# A nanobody against a reductase C-terminal domain

The surface covered by this nanobody was a patch of β-strands, bordered by loops and a short helical stretch. It belonged to a reductase C-terminal domain-containing protein from Parvibaculum sp. Every structure and effect here was computed by a predictive model, with no experimental confirmation.

The target: MPWFWSDQYDLKLQIVGLSAGYDEVVVRGDPENERSFAVFYLKDGVMIASDAVNRAPEHMMSRRLIAAKAKIPAAKLADESINMKDMAE

The starting nanobody: QVQLQESGGGLVQAGGSLRLSCAASGTSSFIIEMGWYRQAPGKEREFVATILLFGGEDYADSVKGRFTISRDNAKNTVYLQMNSLKPEDTAVYYCAVDQAKGYVRRLGFDYWGQGTQVTVSS

Predicted starting complex, target first:
Amino acid sequence: MPWFWSDQYDLKLQIVGLSAGYDEVVVRGDPENERSFAVFYLKDGVMIASDAVNRAPEHMMSRRLIAAKAKIPAAKLADESINMKDMAE
Amino acid sequence: QVQLQESGGGLVQAGGSLRLSCAASGTSSFIIEMGWYRQAPGKEREFVATILLFGGEDYADSVKGRFTISRDNAKNTVYLQMNSLKPEDTAVYYCAVDQAKGYVRRLGFDYWGQGTQVTVSS
Repeated sequence: MPWFWSDQYDLKLQIVGLSAGYDEVVVRGDPENERSFAVFYLKDGVMIASDAVNRAPEHMMSRRLIAAKAKIPAAKLADESINMKDMAE
Repeated sequence: QVQLQESGGGLVQAGGSLRLSCAASGTSSFIIEMGWYRQAPGKEREFVATILLFGGEDYADSVKGRFTISRDNAKNTVYLQMNSLKPEDTAVYYCAVDQAKGYVRRLGFDYWGQGTQVTVSS
């Protein structure tokens, strides 16, 4: 899949999953002010895709959650006080 | 506040092509999702296509293979290339964007354009 680059070369973009059919989008981080954030795409509470910008832990956990078809509350994914290693149910 | 400006509508013969554009202004933030919806007279507004910040695309079945959505993130602009147009595609086309602060996407976009008329003559 072609990707978009920002004007800045320090962005590491890691994408996993196929987002088609999602019904919910969750943002973890502050893309307005930071070059570090993740976007999660859910269908019926199950993560089906993610986009991670300078967020390797979010990317690696998303790969596991997508493979397991895990149901994760959107509020938990958005809450940066919760470590990504603790997202598994 | 995000402001949306559509362009590229018009009158075209069946089988023809149009390219719609929609520029988002009034924010420096990332726009997570941009999309196109349409409404024909006497009908409910219907989904046409969406594109995510990093390229995930989705299309209504009625336009797959004929329409292509794209975006230019540097310009916060979304495009809709409409090929092989049919009279059934006649509608006002609306641009919509979501800055993805929400946990629910179910056609609940935060900002909508005023619409651009597309008319396909037989």

Residues were numbered sequentially along each chain, not by an antibody scheme. All mutations were in the nanobody's binding loops, CDR1 to CDR3, and each variant was built on and compared with the incumbent, the best design so far.

## CDR1 and its neighbouring loops

The first variant combined Phe30Ile and Glu33Ala in CDR1 with Gly102Ala in CDR3, and was neither a better nor a poorer predicted binder. Ile30 kept the target's Pro31 but traded Phe37 for Pro2 and Phe4. Ala33 could not make glutamate's hydrogen bond to target Tyr22, and Ala102 only grazed the surface. The starting design stayed.

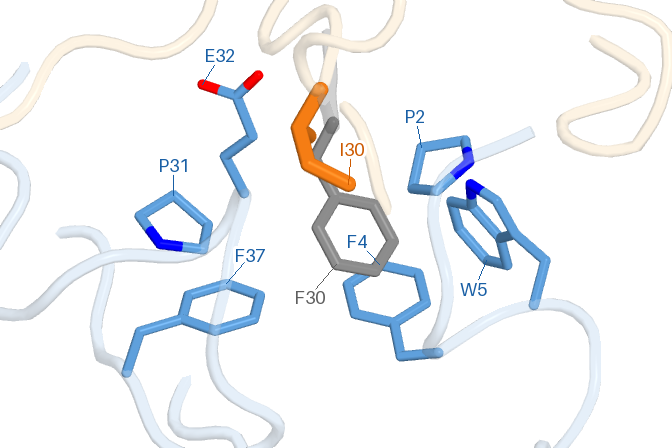
Phe30Ile near target Pro2, Phe4, Pro31 and Phe37, with the old side chain gray, the new orange and target residues blue. Here and below, any dashes link polar atoms that lie close in one sampled model; the discussion ignores those that don't recur across predictions.

Phe30Tyr and Ile32Leu, with Gly55Leu in CDR2, gave a poorer predicted binder. Phe30 had rested on the target's Pro31 and Phe37, and Ile32 on Val39. A hydroxyl or a shifted branch may have fitted badly there, but the variant had no reliable pose to check.

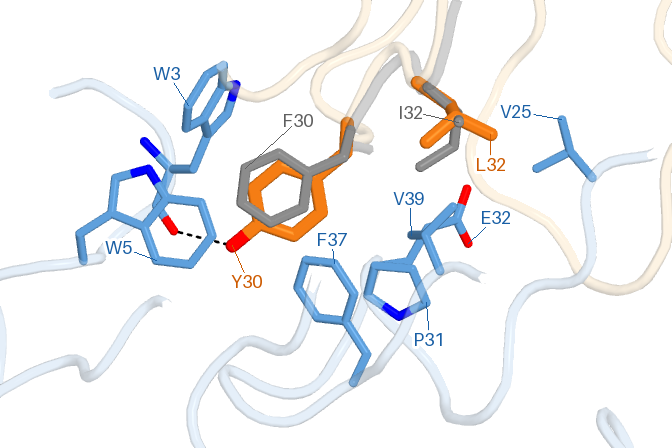
Phe30Tyr and Ile32Leu near target Pro31, Phe37 and Val39.

Ser29Arg, Leu53Ile and Ala100Ile, one in each loop, made a better predicted binder. Arg29 reached the target's Trp3, and residues 29 and 30 gained backbone hydrogen bonds to target Glu32. Ile100 packed against the target's Val25 and Val27, which alanine had only brushed, plausibly burying more nonpolar surface. Ile53 remained peripheral. All three went forward.

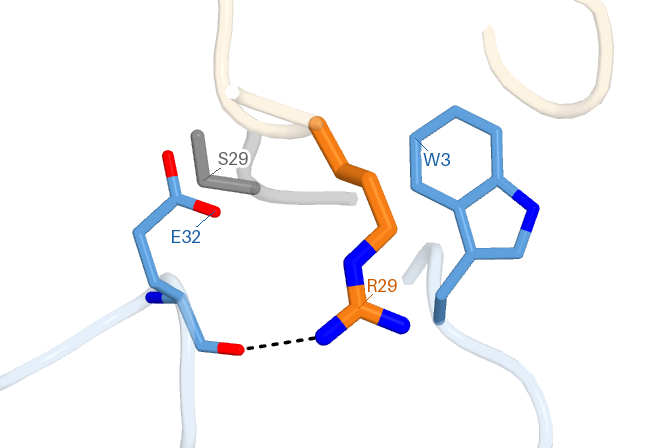
Ser29Arg beside target Trp3 and Glu32.

Next came Phe30Ile, Ile32Phe and Gly102Arg, a better predicted binder and the new incumbent. Ile30 gave up the target's Phe37, while Phe32 laid a larger side chain on the same Val25, Val39 and Tyr41 patch. Arg102 hydrogen-bonded to the backbones of target Val27 and Ala78, and Arg29 formed a salt bridge with Glu32. Some contacts faded, including Ile100's with Val25, and no single mutation could be credited.

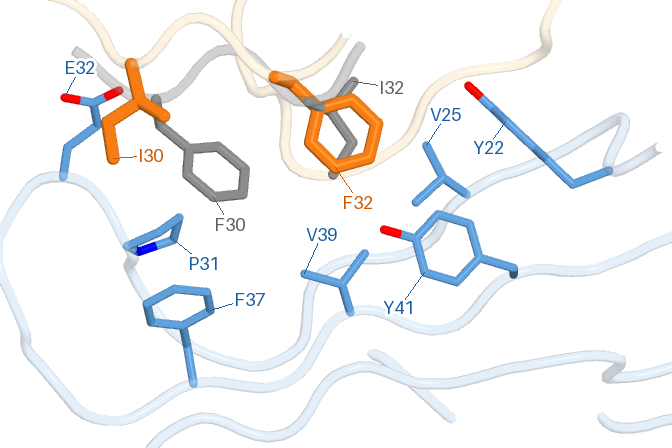
Phe30Ile and Ile32Phe among target Val25, Pro31, Val39 and Tyr41.

## CDR2 and CDR3 over the strands

With Ser28Glu in CDR1 and Arg102Pro and Arg106His in CDR3, the nanobody was a far poorer predicted binder and could not be placed reliably. Residues 102 and 106 had paired backbone to backbone with the target's Val27 and Asp23. Proline lacks an amide hydrogen, so it may have broken that pairing.

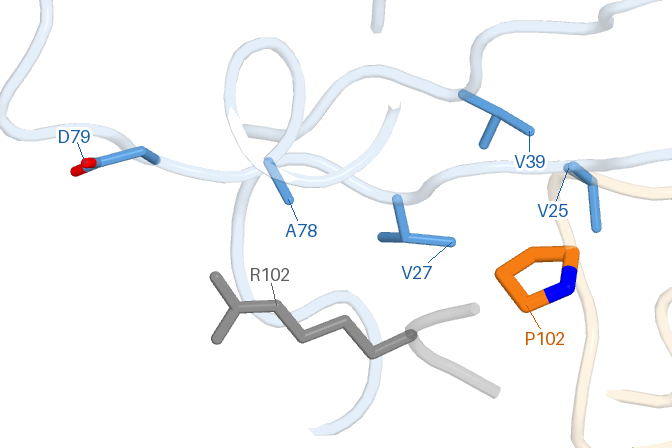
Arg102Pro, overlaid on the incumbent's pose, near target Val27 and Ala78.

Arg29Ser, Leu52Val and Arg106Asp produced a much poorer predicted binder, with no dependable pose. Serine could not keep the salt bridge to target Glu32, and valine shortened a CDR2 side chain that had lain against Tyr22 and Tyr41. Asp106 may also have been repelled by the target's Asp23.

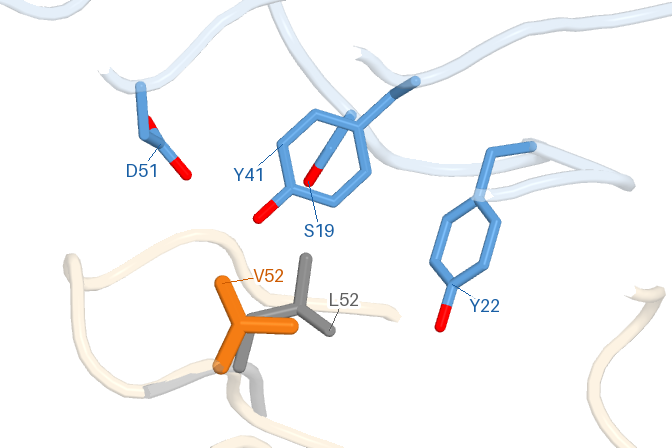
Leu52Val near target Tyr22 and Tyr41.

The variant carrying Phe54Val, Ile100Val and Arg105Met was a far poorer predicted binder. Phe54, in CDR2, had nestled among the target's Leu13, Phe37, Asp51 and Val53, while Ile100 met Val27, Pro31 and Glu32. Arg105 had hardly engaged. Smaller valines probably left gaps, though the pose was too uncertain to tell.

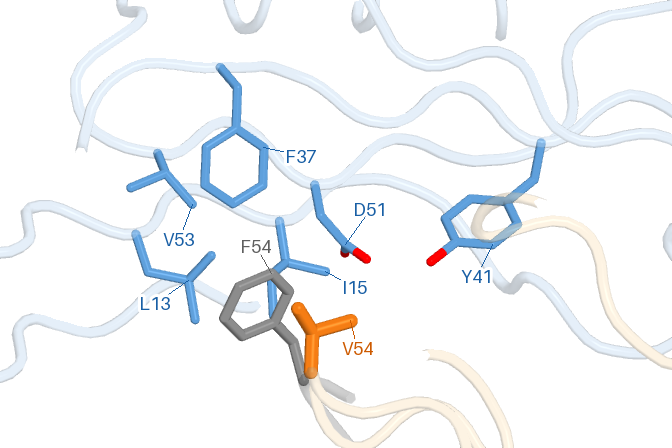
Phe54Val, overlaid on the incumbent's pose, near target Leu13, Phe37 and Val53.

Phe54Pro, Asp58Asn and Tyr103Arg likewise made a much poorer predicted binder without a settled pose. Asp58, in CDR2, had hydrogen-bonded to the backbone of target Gly21. Tyr103, in CDR3, had bonded to Glu24 and leaned on Val26 and Ala74. Removing both aromatic rings plausibly cost much of the packing.

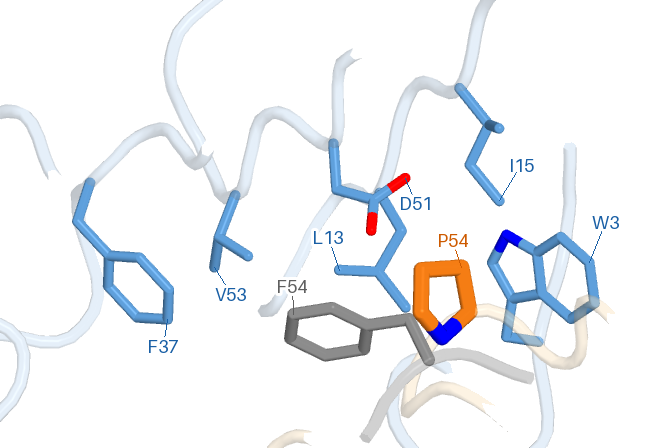
Phe54Pro among target Leu13, Phe37, Asp51 and Val53.

A far poorer predicted binder came from Arg29Glu, Leu52Arg and Tyr103His. Its placement was unreliable, but chemistry suggested several problems: Glu29 matched the charge of target Glu32, Arg52 brought charge where leucine had packed against tyrosines, and His103 offered a smaller, more polar ring.

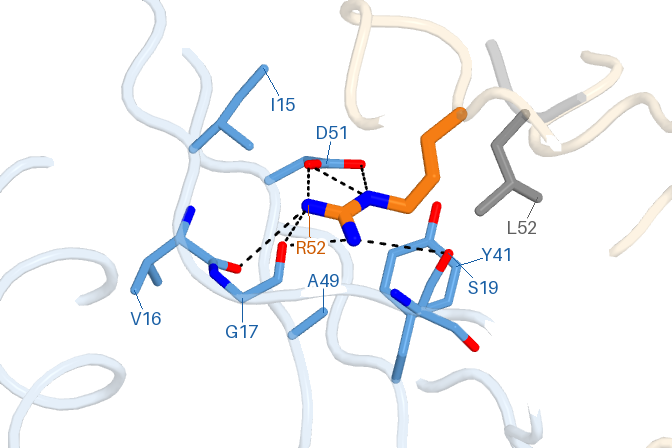
Leu52Arg near target Ser19, Tyr41 and Asp51.

Ile53Leu and Asp58Glu, both in CDR2, yielded a better predicted binder and were kept. The restored leucine reached the target's Trp5, whereas isoleucine had held no lasting contact. Glu58 preserved aspartate's packing on Ala20 and its bond to the Gly21 backbone. The Trp5 contact was the visible gain, though either mutation could have contributed.

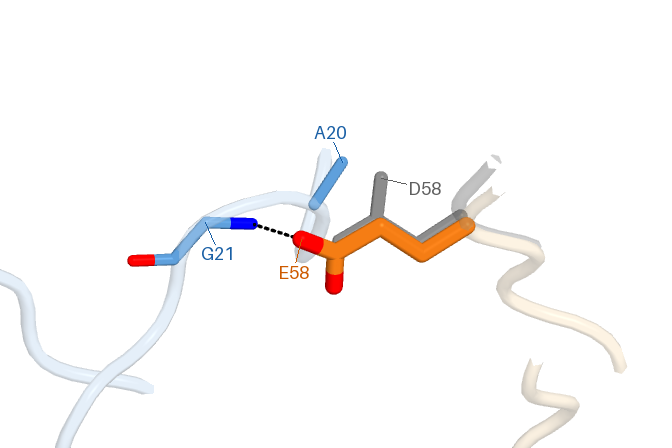
Asp58Glu beside target Ala20 and Gly21.

## CDR3 and the surface around the target's Tyr22

Val104Leu with Arg106Lys was a far poorer predicted binder. Val104 had paired with the backbone of target Val25 and packed against it, while Arg106 had engaged Tyr22 and Asp23. Both mutations were conservative, and those contacts did not explain why the model lost confidence in the pose.

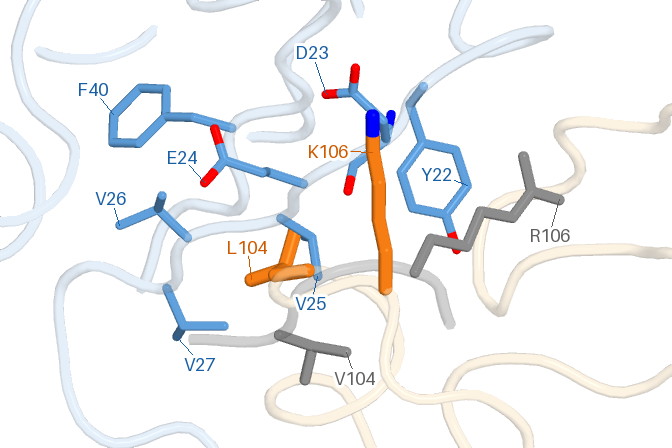
Val104Leu and Arg106Lys, overlaid on the incumbent's pose, along target Tyr22 to Val27.

Pairing Ser28Thr with Arg106Lys gave a poorer predicted binder. Lys106 kept arginine's packing and its backbone pairing with target Asp23, but lost the hydrogen bond to the Tyr22 backbone. Thr28 stayed marginal, and nearby Ile30 slipped off the target's Phe4. Either loss might have mattered.

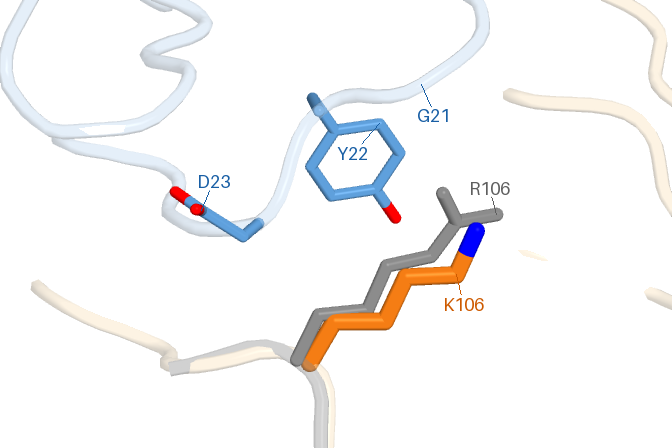
Arg106Lys beside target Gly21, Tyr22 and Asp23.

Glu33Ala, joined by Gly108Glu in CDR3, made a much poorer predicted binder. Residue 33 lost its hydrogen bond to target Tyr22, Arg106 also let go of that tyrosine, and Ile30 left Phe4. Glu108, like the glycine, made no stable contact. Because Glu33Ala had been tolerated in the first variant, Glu108 may have disturbed CDR3 indirectly.

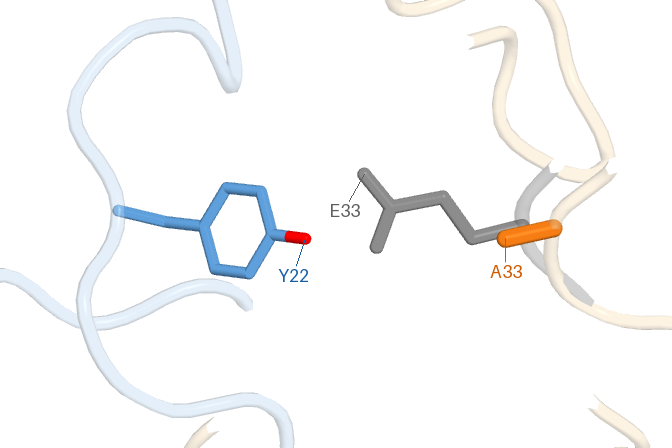
Glu33Ala beside target Tyr22.

Asp98Gln, Val104Leu and Arg106Lys, all in CDR3, formed a better predicted binder and became the incumbent. Leu104 kept valine's contacts with target Val25, and Arg102 and Tyr103 now packed against Ala78. Lys106 retained only its packing on Tyr22, and Glu33's bond to that tyrosine was among the contacts lost. Without Asp98Gln, the other two mutations had fared far worse, so it made the difference in this background. Neither residue at 98 held the target, which suggested an effect on loop shape or charge.

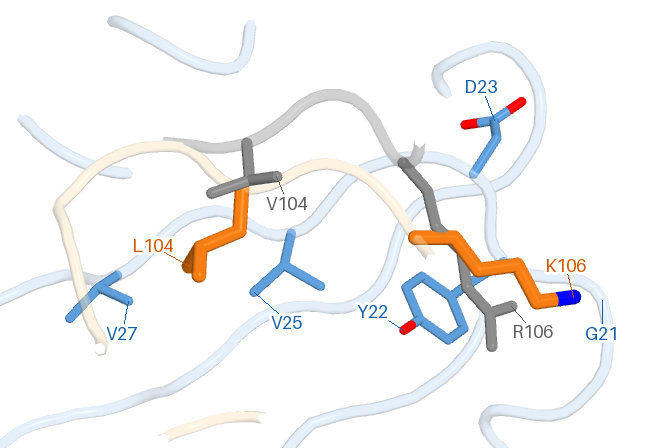
Val104Leu and Arg106Lys near target Tyr22, Asp23 and Val25.

## The loops across the target's hydrophobic face

Leu52Val, Ile100Val and Arg102Leu resulted in a far poorer predicted binder with no trustworthy pose. The valines trimmed side chains that had met the target's Tyr22 and Tyr41, and its Val27 and Pro31, respectively. Leucine may also have lacked arginine's reach toward Ala78.

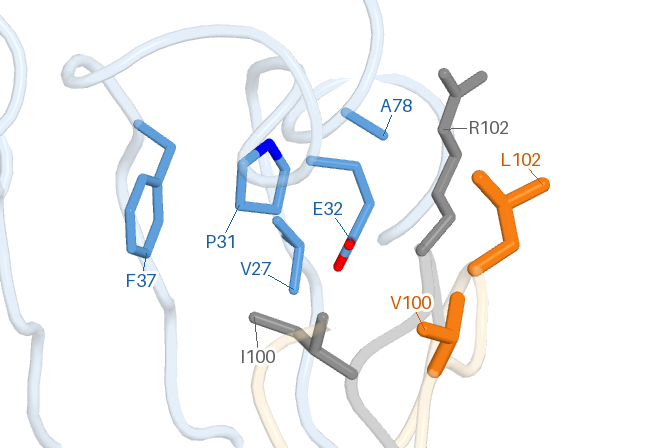
Arg102Leu and Ile100Val, overlaid on the incumbent's pose, near target Val27, Pro31 and Ala78.

Arg102Gly, Leu104Val and Lys106Arg restored three starting residues and gave a much poorer predicted binder. Backbone pairing with the target's Val25 and Val27 survived, and Arg106 regained Asp23. However, residues 102 and 103 both lost their packing on target Ala78, suggesting that backbone pairing alone was not enough.

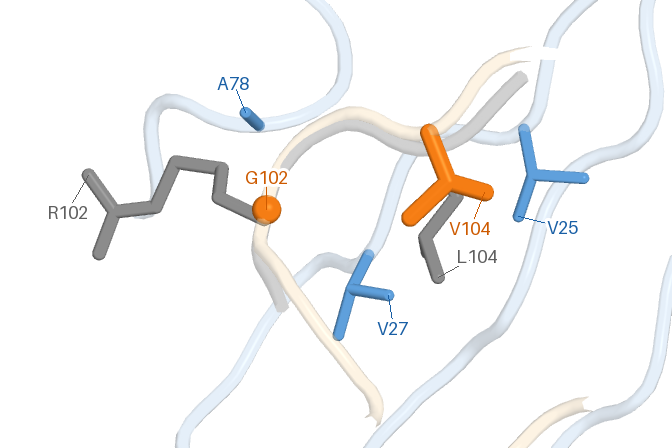
Arg102Gly and Leu104Val near target Val25, Val27 and Ala78.

Phe32Gly, Leu52Ile and Leu53Trp made a far poorer predicted binder whose position was uncertain. Glycine removed the ring covering the target's Val25, Val39 and Tyr41, probably leaving a hollow. Ile52 altered the branching beside Tyr22, and Trp53 added bulk where leucine had by then only skimmed Trp5.

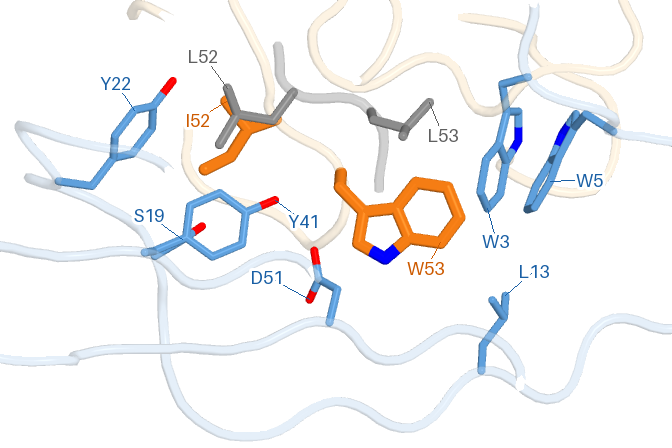
Leu52Ile and Leu53Trp near target Trp5, Tyr22 and Tyr41.

## The whole interface

The best design was the incumbent established by Asp98Gln, Val104Leu and Arg106Lys. It also carried Ser29Arg, Phe30Ile, Ile32Phe, Asp58Glu, Ala100Ile and Gly102Arg. It was a far better predicted binder than the start, with a confidently modelled interface.

Its sequence: QVQLQESGGGLVQAGGSLRLSCAASGTSRIIFEMGWYRQAPGKEREFVATILLFGGEEYADSVKGRFTISRDNAKNTVYLQMNSLKPEDTAVYYCAVQQIKRYLRKLGFDYWGQGTQVTVSS

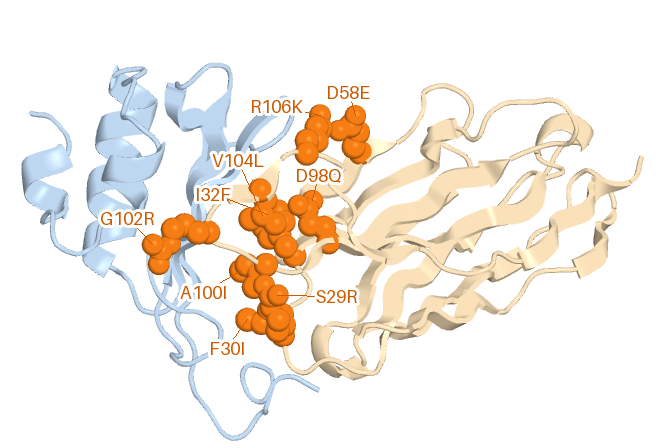
The final complex, with the target pale blue, the nanobody pale orange and side chains differing from the start as orange spheres.

The predictions favored substantial hydrophobic side chains over the target's strands: Phe32 on Val25, Val39 and Tyr41; Leu52 against Tyr22 and Tyr41; Phe54 among Leu13, Phe37 and Val53; and Ile100 on Val27 and Pro31. At the rim, they favored the nanobody's Arg29 beside target Glu32 and its Ile30 on Phe4 and Pro31.

In CDR3, they favored backbone pairing from residues 102 and 104 to the target's Val27 and Val25, with a long Arg102 and an aromatic Tyr103 reaching Ala78. Position 106 suited a long, basic side chain against target Tyr22, although Lys106 and Leu104 came out ahead only alongside Gln98.

The predictions disfavored variants that shrank the central hydrophobic residues, put proline at 54 or 102, or set acids opposite the target's Asp23 and Glu32. Since mutations always came in groups, these were inferences from combinations, not proof for any single position.